Substitutions in a minibinder against a pyridoxamine 5'-phosphate oxidase family protein

The target was a pyridoxamine 5'-phosphate oxidase family protein from Pseudomonadota, or possibly one domain of it.

Target sequence: MLTQDMKDTLHKQRLGFVATVSETGEPNLSPKGTFVVVDDRTLAFGDIRSPGTIANLCHSPAVEVNFVDPLRRKGFRARGTATIHARDSDIYRLHRARFDRWGTMANRIEHIVLIDVLYAKSLSTPAYDDGAREDDLRAQWSATLLSD

Starting minibinder sequence: GRRLSREELEKKLEKMMKKFFKAAQKKARRRSKKNGSSPPEENEDERVQSKISDLSDAFWDAVFDNPPPIPDALEEDDDDDDSS

This is the structural model for those sequences.
Amino acid sequence: MLTQDMKDTLHKQRLGFVATVSETGEPNLSPKGTFVVVDDRTLAFGDIRSPGTIANLCHSPAVEVNFVDPLRRKGFRARGTATIHARDSDIYRLHRARFDRWGTMANRIEHIVLIDVLYAKSLSTPAYDDGAREDDLRAQWSATLLSD
Amino acid sequence: GRRLSREELEKKLEKMMKKFFKAAQKKARRRSKKNGSSPPEENEDERVQSKISDLSDAFWDAVFDNPPPIPDALEEDDDDDDSS
């Protein structure tokens, strides 16, 4: 399900882009910086100030999350079903320690969202199909950042 | 170029990532507005899944764009139709 390369991408940076749909059908993409891997089939993030995302997932638990290494232009997307766990729940308490790396900021997590991953797919820039080298792309995009 | 501290580099990377999400969200909102009041789908789950997939597609389109391109007004003004 989740490959080691996917887990490595997430571990290098924990910002995931969460795709949800509101009860009125409005699409929403929202960044979440607290992603962790629970196991090969389960991701989690801590909700600190995401009332829109929480509302959407309460109405429709269908979700996709997207993780990218921006300098290498590769990463993965994971489709799944979300469950939302408030502070007073057993599931929140079971998973709370996974967020200890965020220190006192983790005390602001109002919900832990678990995502049961149904499908995950690695993605990379088409340039790799044409023989682009990873080190060259990394150098190119690093230089772009420095010139900004 | 100027050398950046690790903190400055990390901030620039985060800003780039937010640019990707903003581009994807803008594209998805324009697509939603064009469809307006979409007719009821025969399967709501398929409709929701399609919208979620479109968001991810838009995100990855933004990620896979080539290096910051020179703005090309000719391509944008070509009406999406090639006058082959």

All structures and binding outcomes described here are predictions, with no experimental measurement behind them.

E8R, in the binder's first helix, made predicted binding stronger. The glutamate had no steady contact with the target, whereas the arginine lay against target L146 and hydrogen-bonded to its backbone. Binder L9 also gained contacts with target S142 and L146, while binder L4 lost touch with L146. A long, positive side chain probably suited the end of this target helix, with its exposed carbonyls and nearby D148, better than an acid did. This variant became the best design so far.

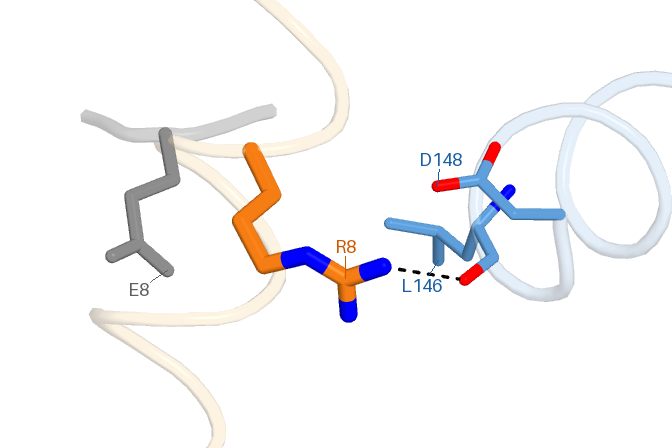
E8R beside target L146 and D148, with the old side chain in gray, the new one in orange and target residues in blue. The close-ups each come from a single predicted structure, whose polar contacts are dashed; the discussion ignores those that don't recur across predictions.

With F64R, in the second helix, computed binding fell sharply. The phenylalanine had covered target L123, S124, T125 and P126, but the arginine reached only P126. A charged group was apparently a poor replacement for a broad nonpolar ring on this surface.

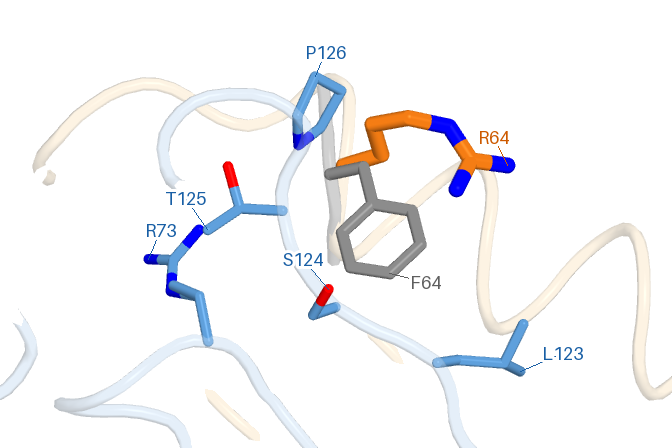
F64R with target R73 and L123 to P126.

S53Q, also in the second helix, left the binder less likely to bind, by the model. Its backbone hydrogen bond to target R77 survived, but the serine's bond to target R79 was lost. Glutamine is polar too, so its greater length may have put the bonding group in the wrong place.

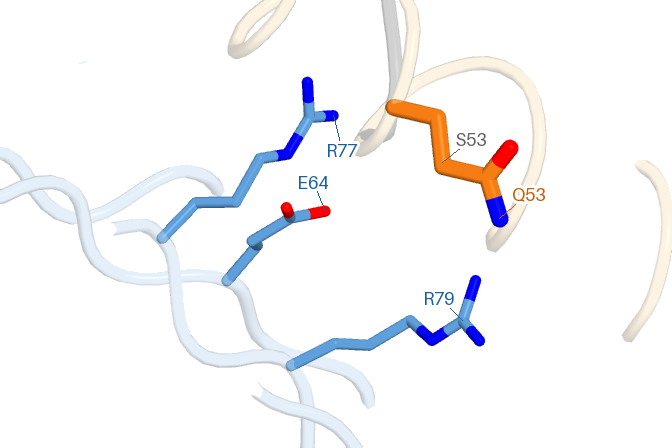
S53Q with target E64, R77 and R79.

The variant R29K/F64M had weaker predicted binding. In the first helix, R29 had formed a salt bridge with target E26 and a hydrogen bond to the backbone of P27, whereas lysine only grazed E26. Methionine at binder position 64 still lay along target L123 to T125 but missed P126. Each substitution preserved the general chemistry and gave up contact, so either could have been responsible.

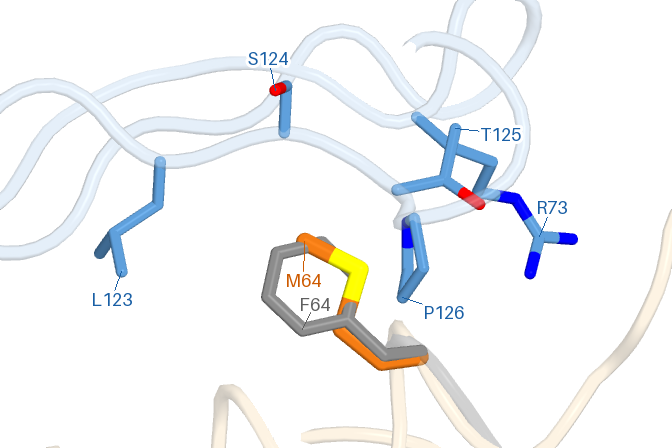
F64M with target R73 and L123 to P126.

Computed binding went down with L55A/F64H. L55, in the second helix, had rested against target A19, P27 and N28, and the much smaller alanine touched only target L29. Histidine at binder position 64 kept just a faint contact with target S124. Both substitutions removed hydrophobic surface, a plausible cause of the decline, although their shares could not be separated.

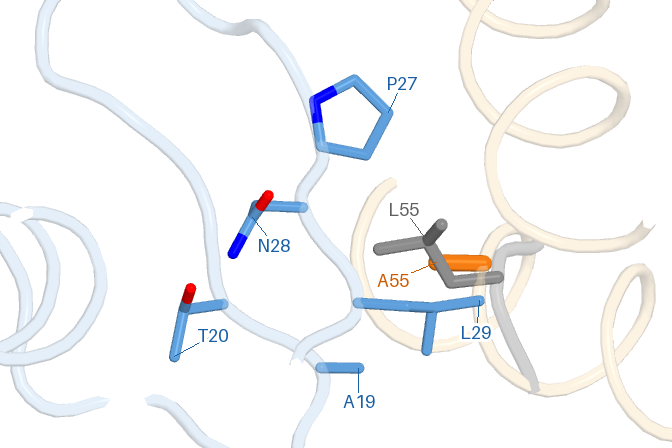
L55A with target A19, T20, P27, N28 and L29.

S56H made the design far less likely to bind, by the model, which could no longer place it on the target with confidence. The serine, midway along the second helix, had hydrogen-bonded to E64 and N66 on a target strand. An imidazole ring was probably too bulky for so close an approach.

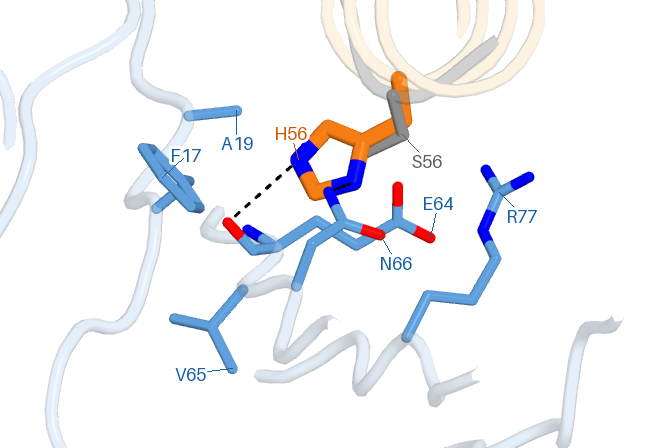
S56H with target F17, A19, E64, V65, N66 and R77.

For M17E/F21L/S53Y, predicted binding was much weaker, and no reliable complex emerged. In the first helix, binder M17 had touched target F17, V68 and P70, and binder F21 had touched target F17, L29 and P31. The variant put an acid against this hydrophobic patch, shortened its neighbor and placed a large ring where binder S53 had bonded to target R79. The acid and the ring were both plausible causes, but neither was tested alone.

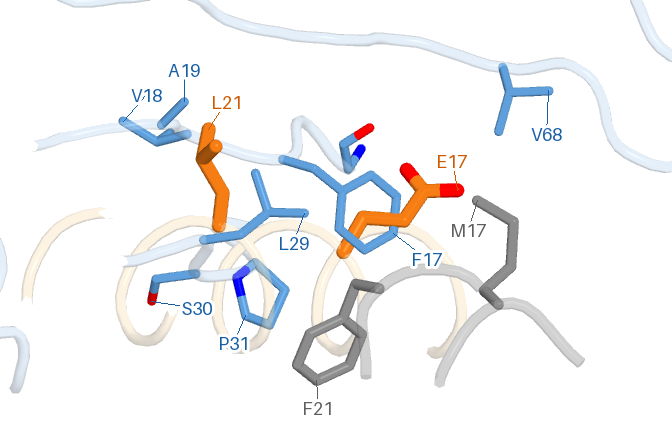
M17E and F21L laid onto the earlier design's pose, with target residues including F17, L29, P31 and V68.

M17R/F59E brought a large drop in computed binding, and the binder's position became uncertain. F59, in the second helix, had contacted target F17, L29, N66 and V68, sharing a largely nonpolar patch with binder M17. Burying charges there would be expected to cost more in lost hydration than the patch could repay.

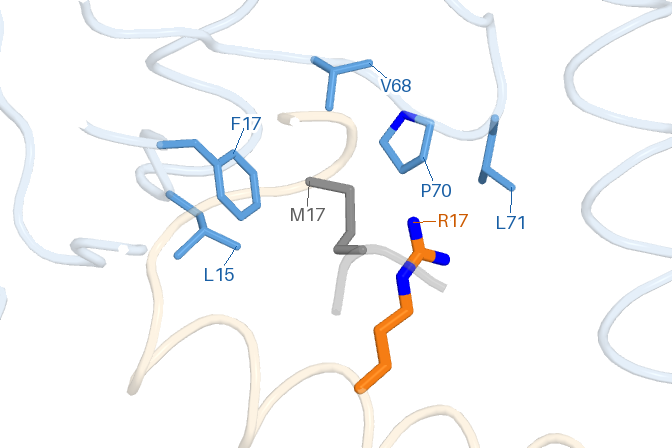
M17R laid onto the earlier design's pose, with target L15, F17, V68, P70 and L71.

Predicted binding was weaker with Q49Y/P68I. Q49, in the second helix, had touched only target R79, while tyrosine also reached A62, G80 and L118 and hydrogen-bonded to T81 and the G80 backbone. In the loop after that helix, isoleucine kept the proline's contacts with target L137 and W141. Although binder S32 lost touch with target P27, the contacts did not readily explain the result. Losing the proline's rigidity may have mattered.

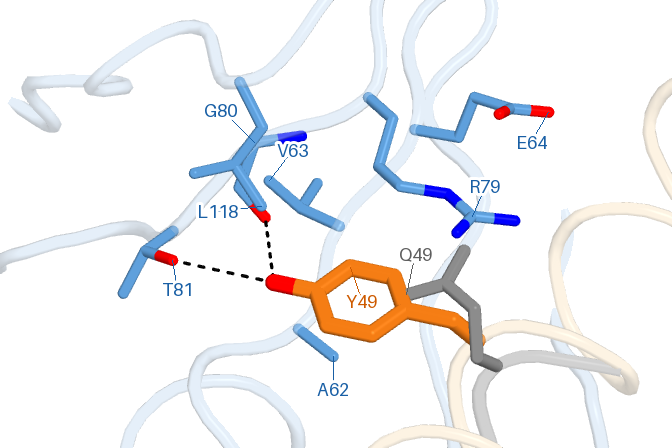
Q49Y with target residues including A62, R79, G80, T81 and L118.

F21V/W60L raised computed binding. Valine in the first helix retained target F17 and L29 but not P31. In the second helix, the tryptophan had hydrogen-bonded to target N66 and spread across F67, V68, K74 to F76 and L123, whereas leucine touched just N66 and R77. Meanwhile binder F64 shifted away from target T125 and P126 toward V68 and R73, and binder L55 gained target L29. Smaller hydrophobic side chains may have let the helices settle more comfortably, though neither substitution could be credited alone. The pair was carried forward in the best design so far.

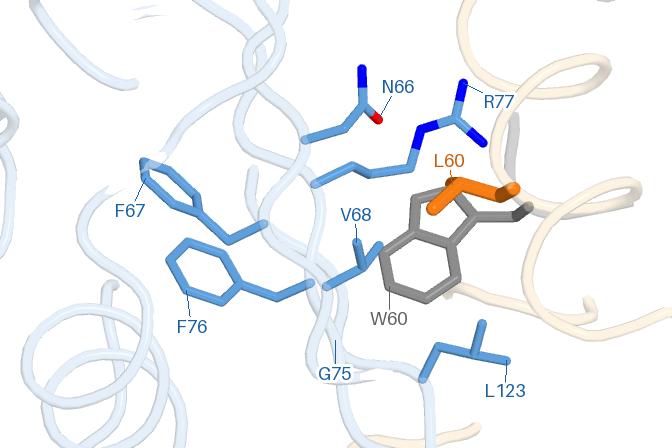
W60L with target N66, F67, V68, G75, F76, R77 and L123.

With S56R/D78F, the design was far less likely to bind, by the model, and had no dependable docked position. Binder D78, in the acidic tail, had made no steady contact, whereas S56 had bonded to target E64 and N66. As with histidine, crowding at position 56 was the likelier explanation, even though arginine might in principle have paired with E64.

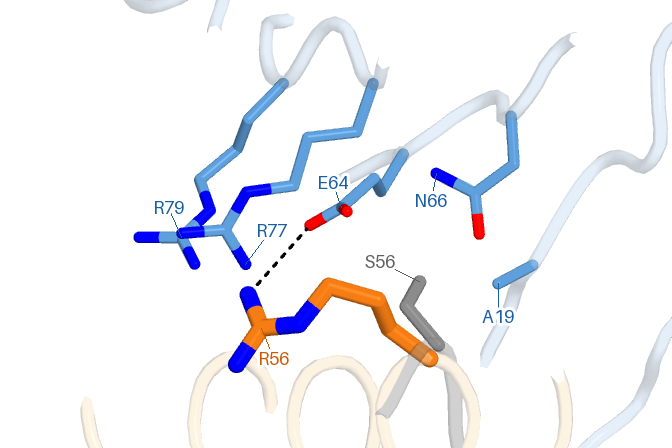
S56R with target A19, E64, N66, R77 and R79.

L74Y/D82A left predicted binding about the same and was not retained. These binder positions, in the short third helix and the tail, had no lasting contact with the target before or after, which probably explains why their chemistry mattered so little.

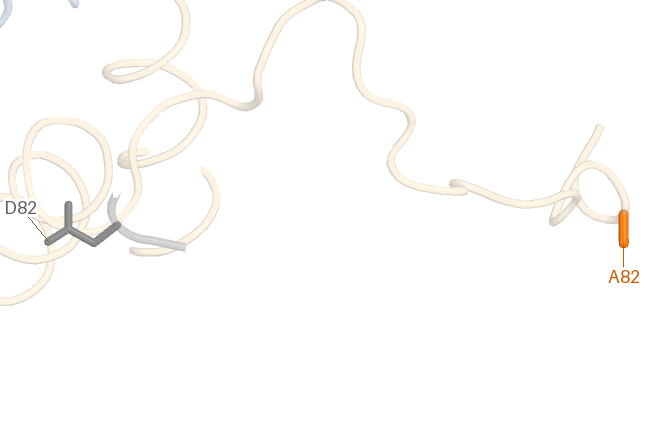
D82A, with the old binder laid onto the new pose and no target residue near enough to draw.

Computed binding was essentially unchanged by K12R, in the first helix. The lysine had lain against target L145 and L146 and formed a salt bridge with D148, while the arginine hydrogen-bonded to the backbones of both leucines. One way of engaging the helix end seemed to have been traded for another of similar value, and the substitution was not adopted here.

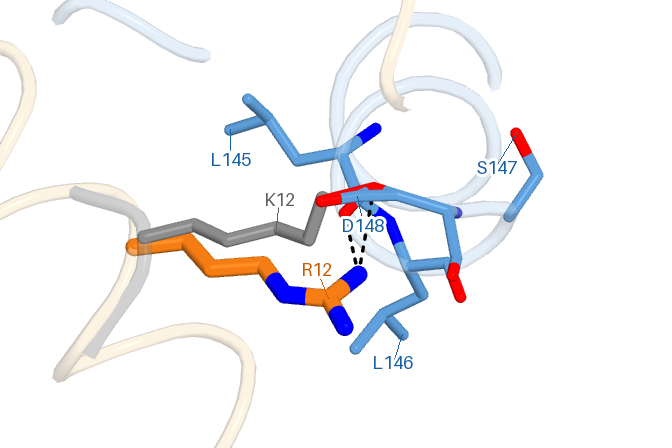
K12R with target L145 to D148.

K51Y/L60E, both in the second helix, made predicted binding much weaker. Binder K51 had touched target V21 and hydrogen-bonded to the G25 backbone, but tyrosine merely rested against G25. Glutamate at binder position 60 lost the leucine's contact with target N66, touched L123 and formed a salt bridge with R77. That ion pair apparently could not offset the lost hydrogen bond, the cost of partly burying an acid, or both.

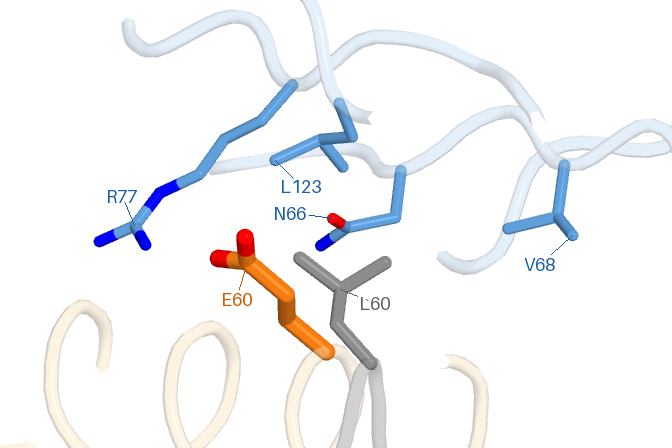
L60E with target N66, V68, R77 and L123.

The variant L9Y/K12A/E75D was less likely to bind, by the model. Binder L9, in the first helix, had fitted among target L71, S142, L145 and L146, of which tyrosine kept only L71 and L145. Alanine at binder position 12 gave up the lysine's contacts, including the salt bridge to target D148. Binder position 75, in the third helix, stayed clear of the target, so a looser hold on the target's terminal helix was the probable cause.

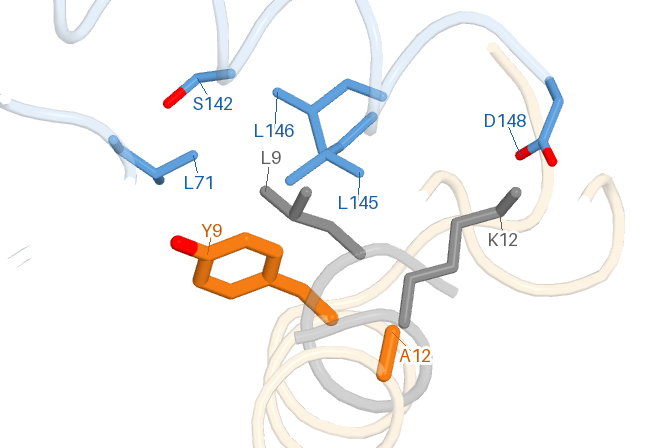
L9Y and K12A with target L71, S142, L145, L146 and D148.

Computed binding went up with K12R/M17L/I52L. The arginine again bonded to the backbones of target L145 and L146, and now also lay against L146 and D148. Leucine at binder position 17 kept target F17 but lost P70. In the second helix, L52 occupied the same site as the isoleucine, over target A19 to V21 and A62 to E64, and binder Q49 gained a hydrogen bond to target R79. Since K12R alone had been neutral, the gain presumably required one or both leucines, perhaps through a better fit in shape. This became the best design so far.

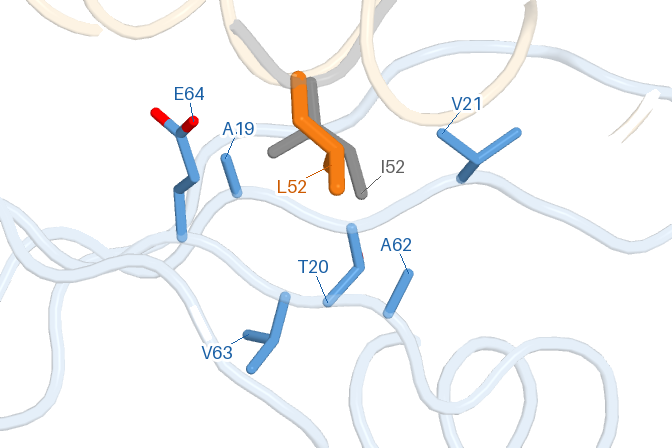
I52L with target A19 to V21 and A62 to E64.

S56T made little difference to predicted binding. Threonine kept the hydrogen bond to target E64, bonded to R77 in place of N66, and still touched N66. Elsewhere, binder S32 gained a bond to the target G25 backbone, while binder R29 lost its salt bridge with target E26. The site evidently tolerated an extra methyl group on a small hydroxyl side chain, but serine was retained.

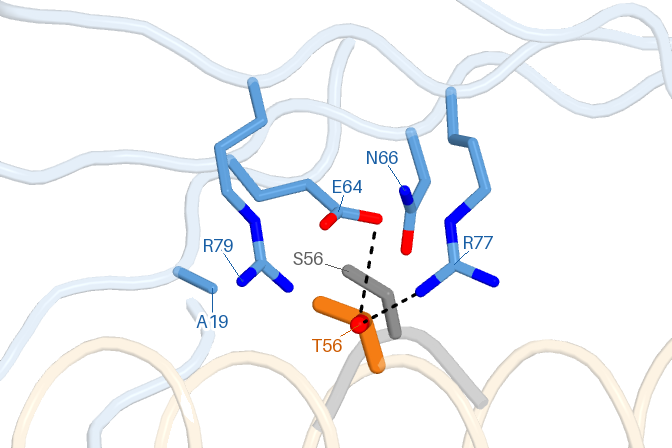
S56T with target A19, E64, N66, R77 and R79.

L60E on its own lowered computed binding greatly. The leucine had contacted target N66, R77 and L123, and the glutamate again lost N66 while forming a salt bridge with R77. Binder R12 also lost its hold on target L146. This substitution was thus sufficient for a large decline without K51Y, suggesting that the site needed nonpolar cover more than a partner for the arginine's charge.

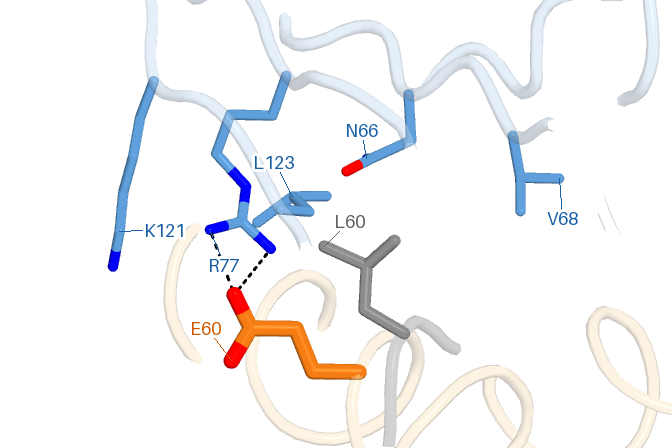
L60E with target N66, V68, R77, K121 and L123.

The best design overall carried E8R/K12R/M17L/F21V/I52L/W60L. Its predicted binding was much stronger than that of the starting design, and its interface was modelled with confidence.

Final sequence: GRRLSRERLEKRLEKMLKKFVKAAQKKARRRSKKNGSSPPEENEDERVQSKLSDLSDAFLDAVFDNPPPIPDALEEDDDDDDSS

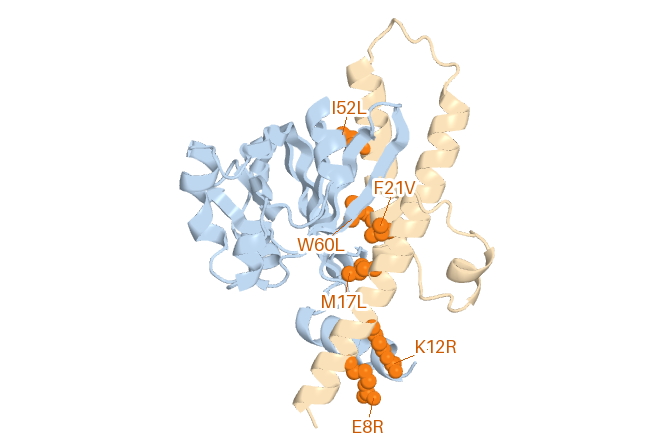
The whole final complex, with the target in pale blue, the binder in pale orange and side chains that differ from the start as orange spheres.

Taken together, the predictions favored a binder whose two main helices laid nonpolar side chains across the target's strands. Binder L17, V21 and F59 met the patch around target F17 and L29, L52 and L55 covered the region around A19, and L60 and F64 extended the interface toward L123 and R73. Aliphatic residues served well at binder positions 17, 21, 52 and 60, whereas phenylalanine was preferred in every comparison at 64. Beside the target's terminal helix, the model favored arginine at binder position 8, leucine at 9 and either lysine or arginine at 12.

The favored polar contacts came from serine at binder position 53, facing target R79, and serine or threonine at 56, facing target E64 and N66. Around them, binder R29, K51 and D57 engaged target E26, G25 and R77, although none was tested alone. The predictions argued against long or bulky residues at 53 and 56, and against charges at 60 and 64 or, on less direct evidence, at 17 and 59. An added salt bridge or a wider spread of contacts was not in itself enough to improve predicted binding.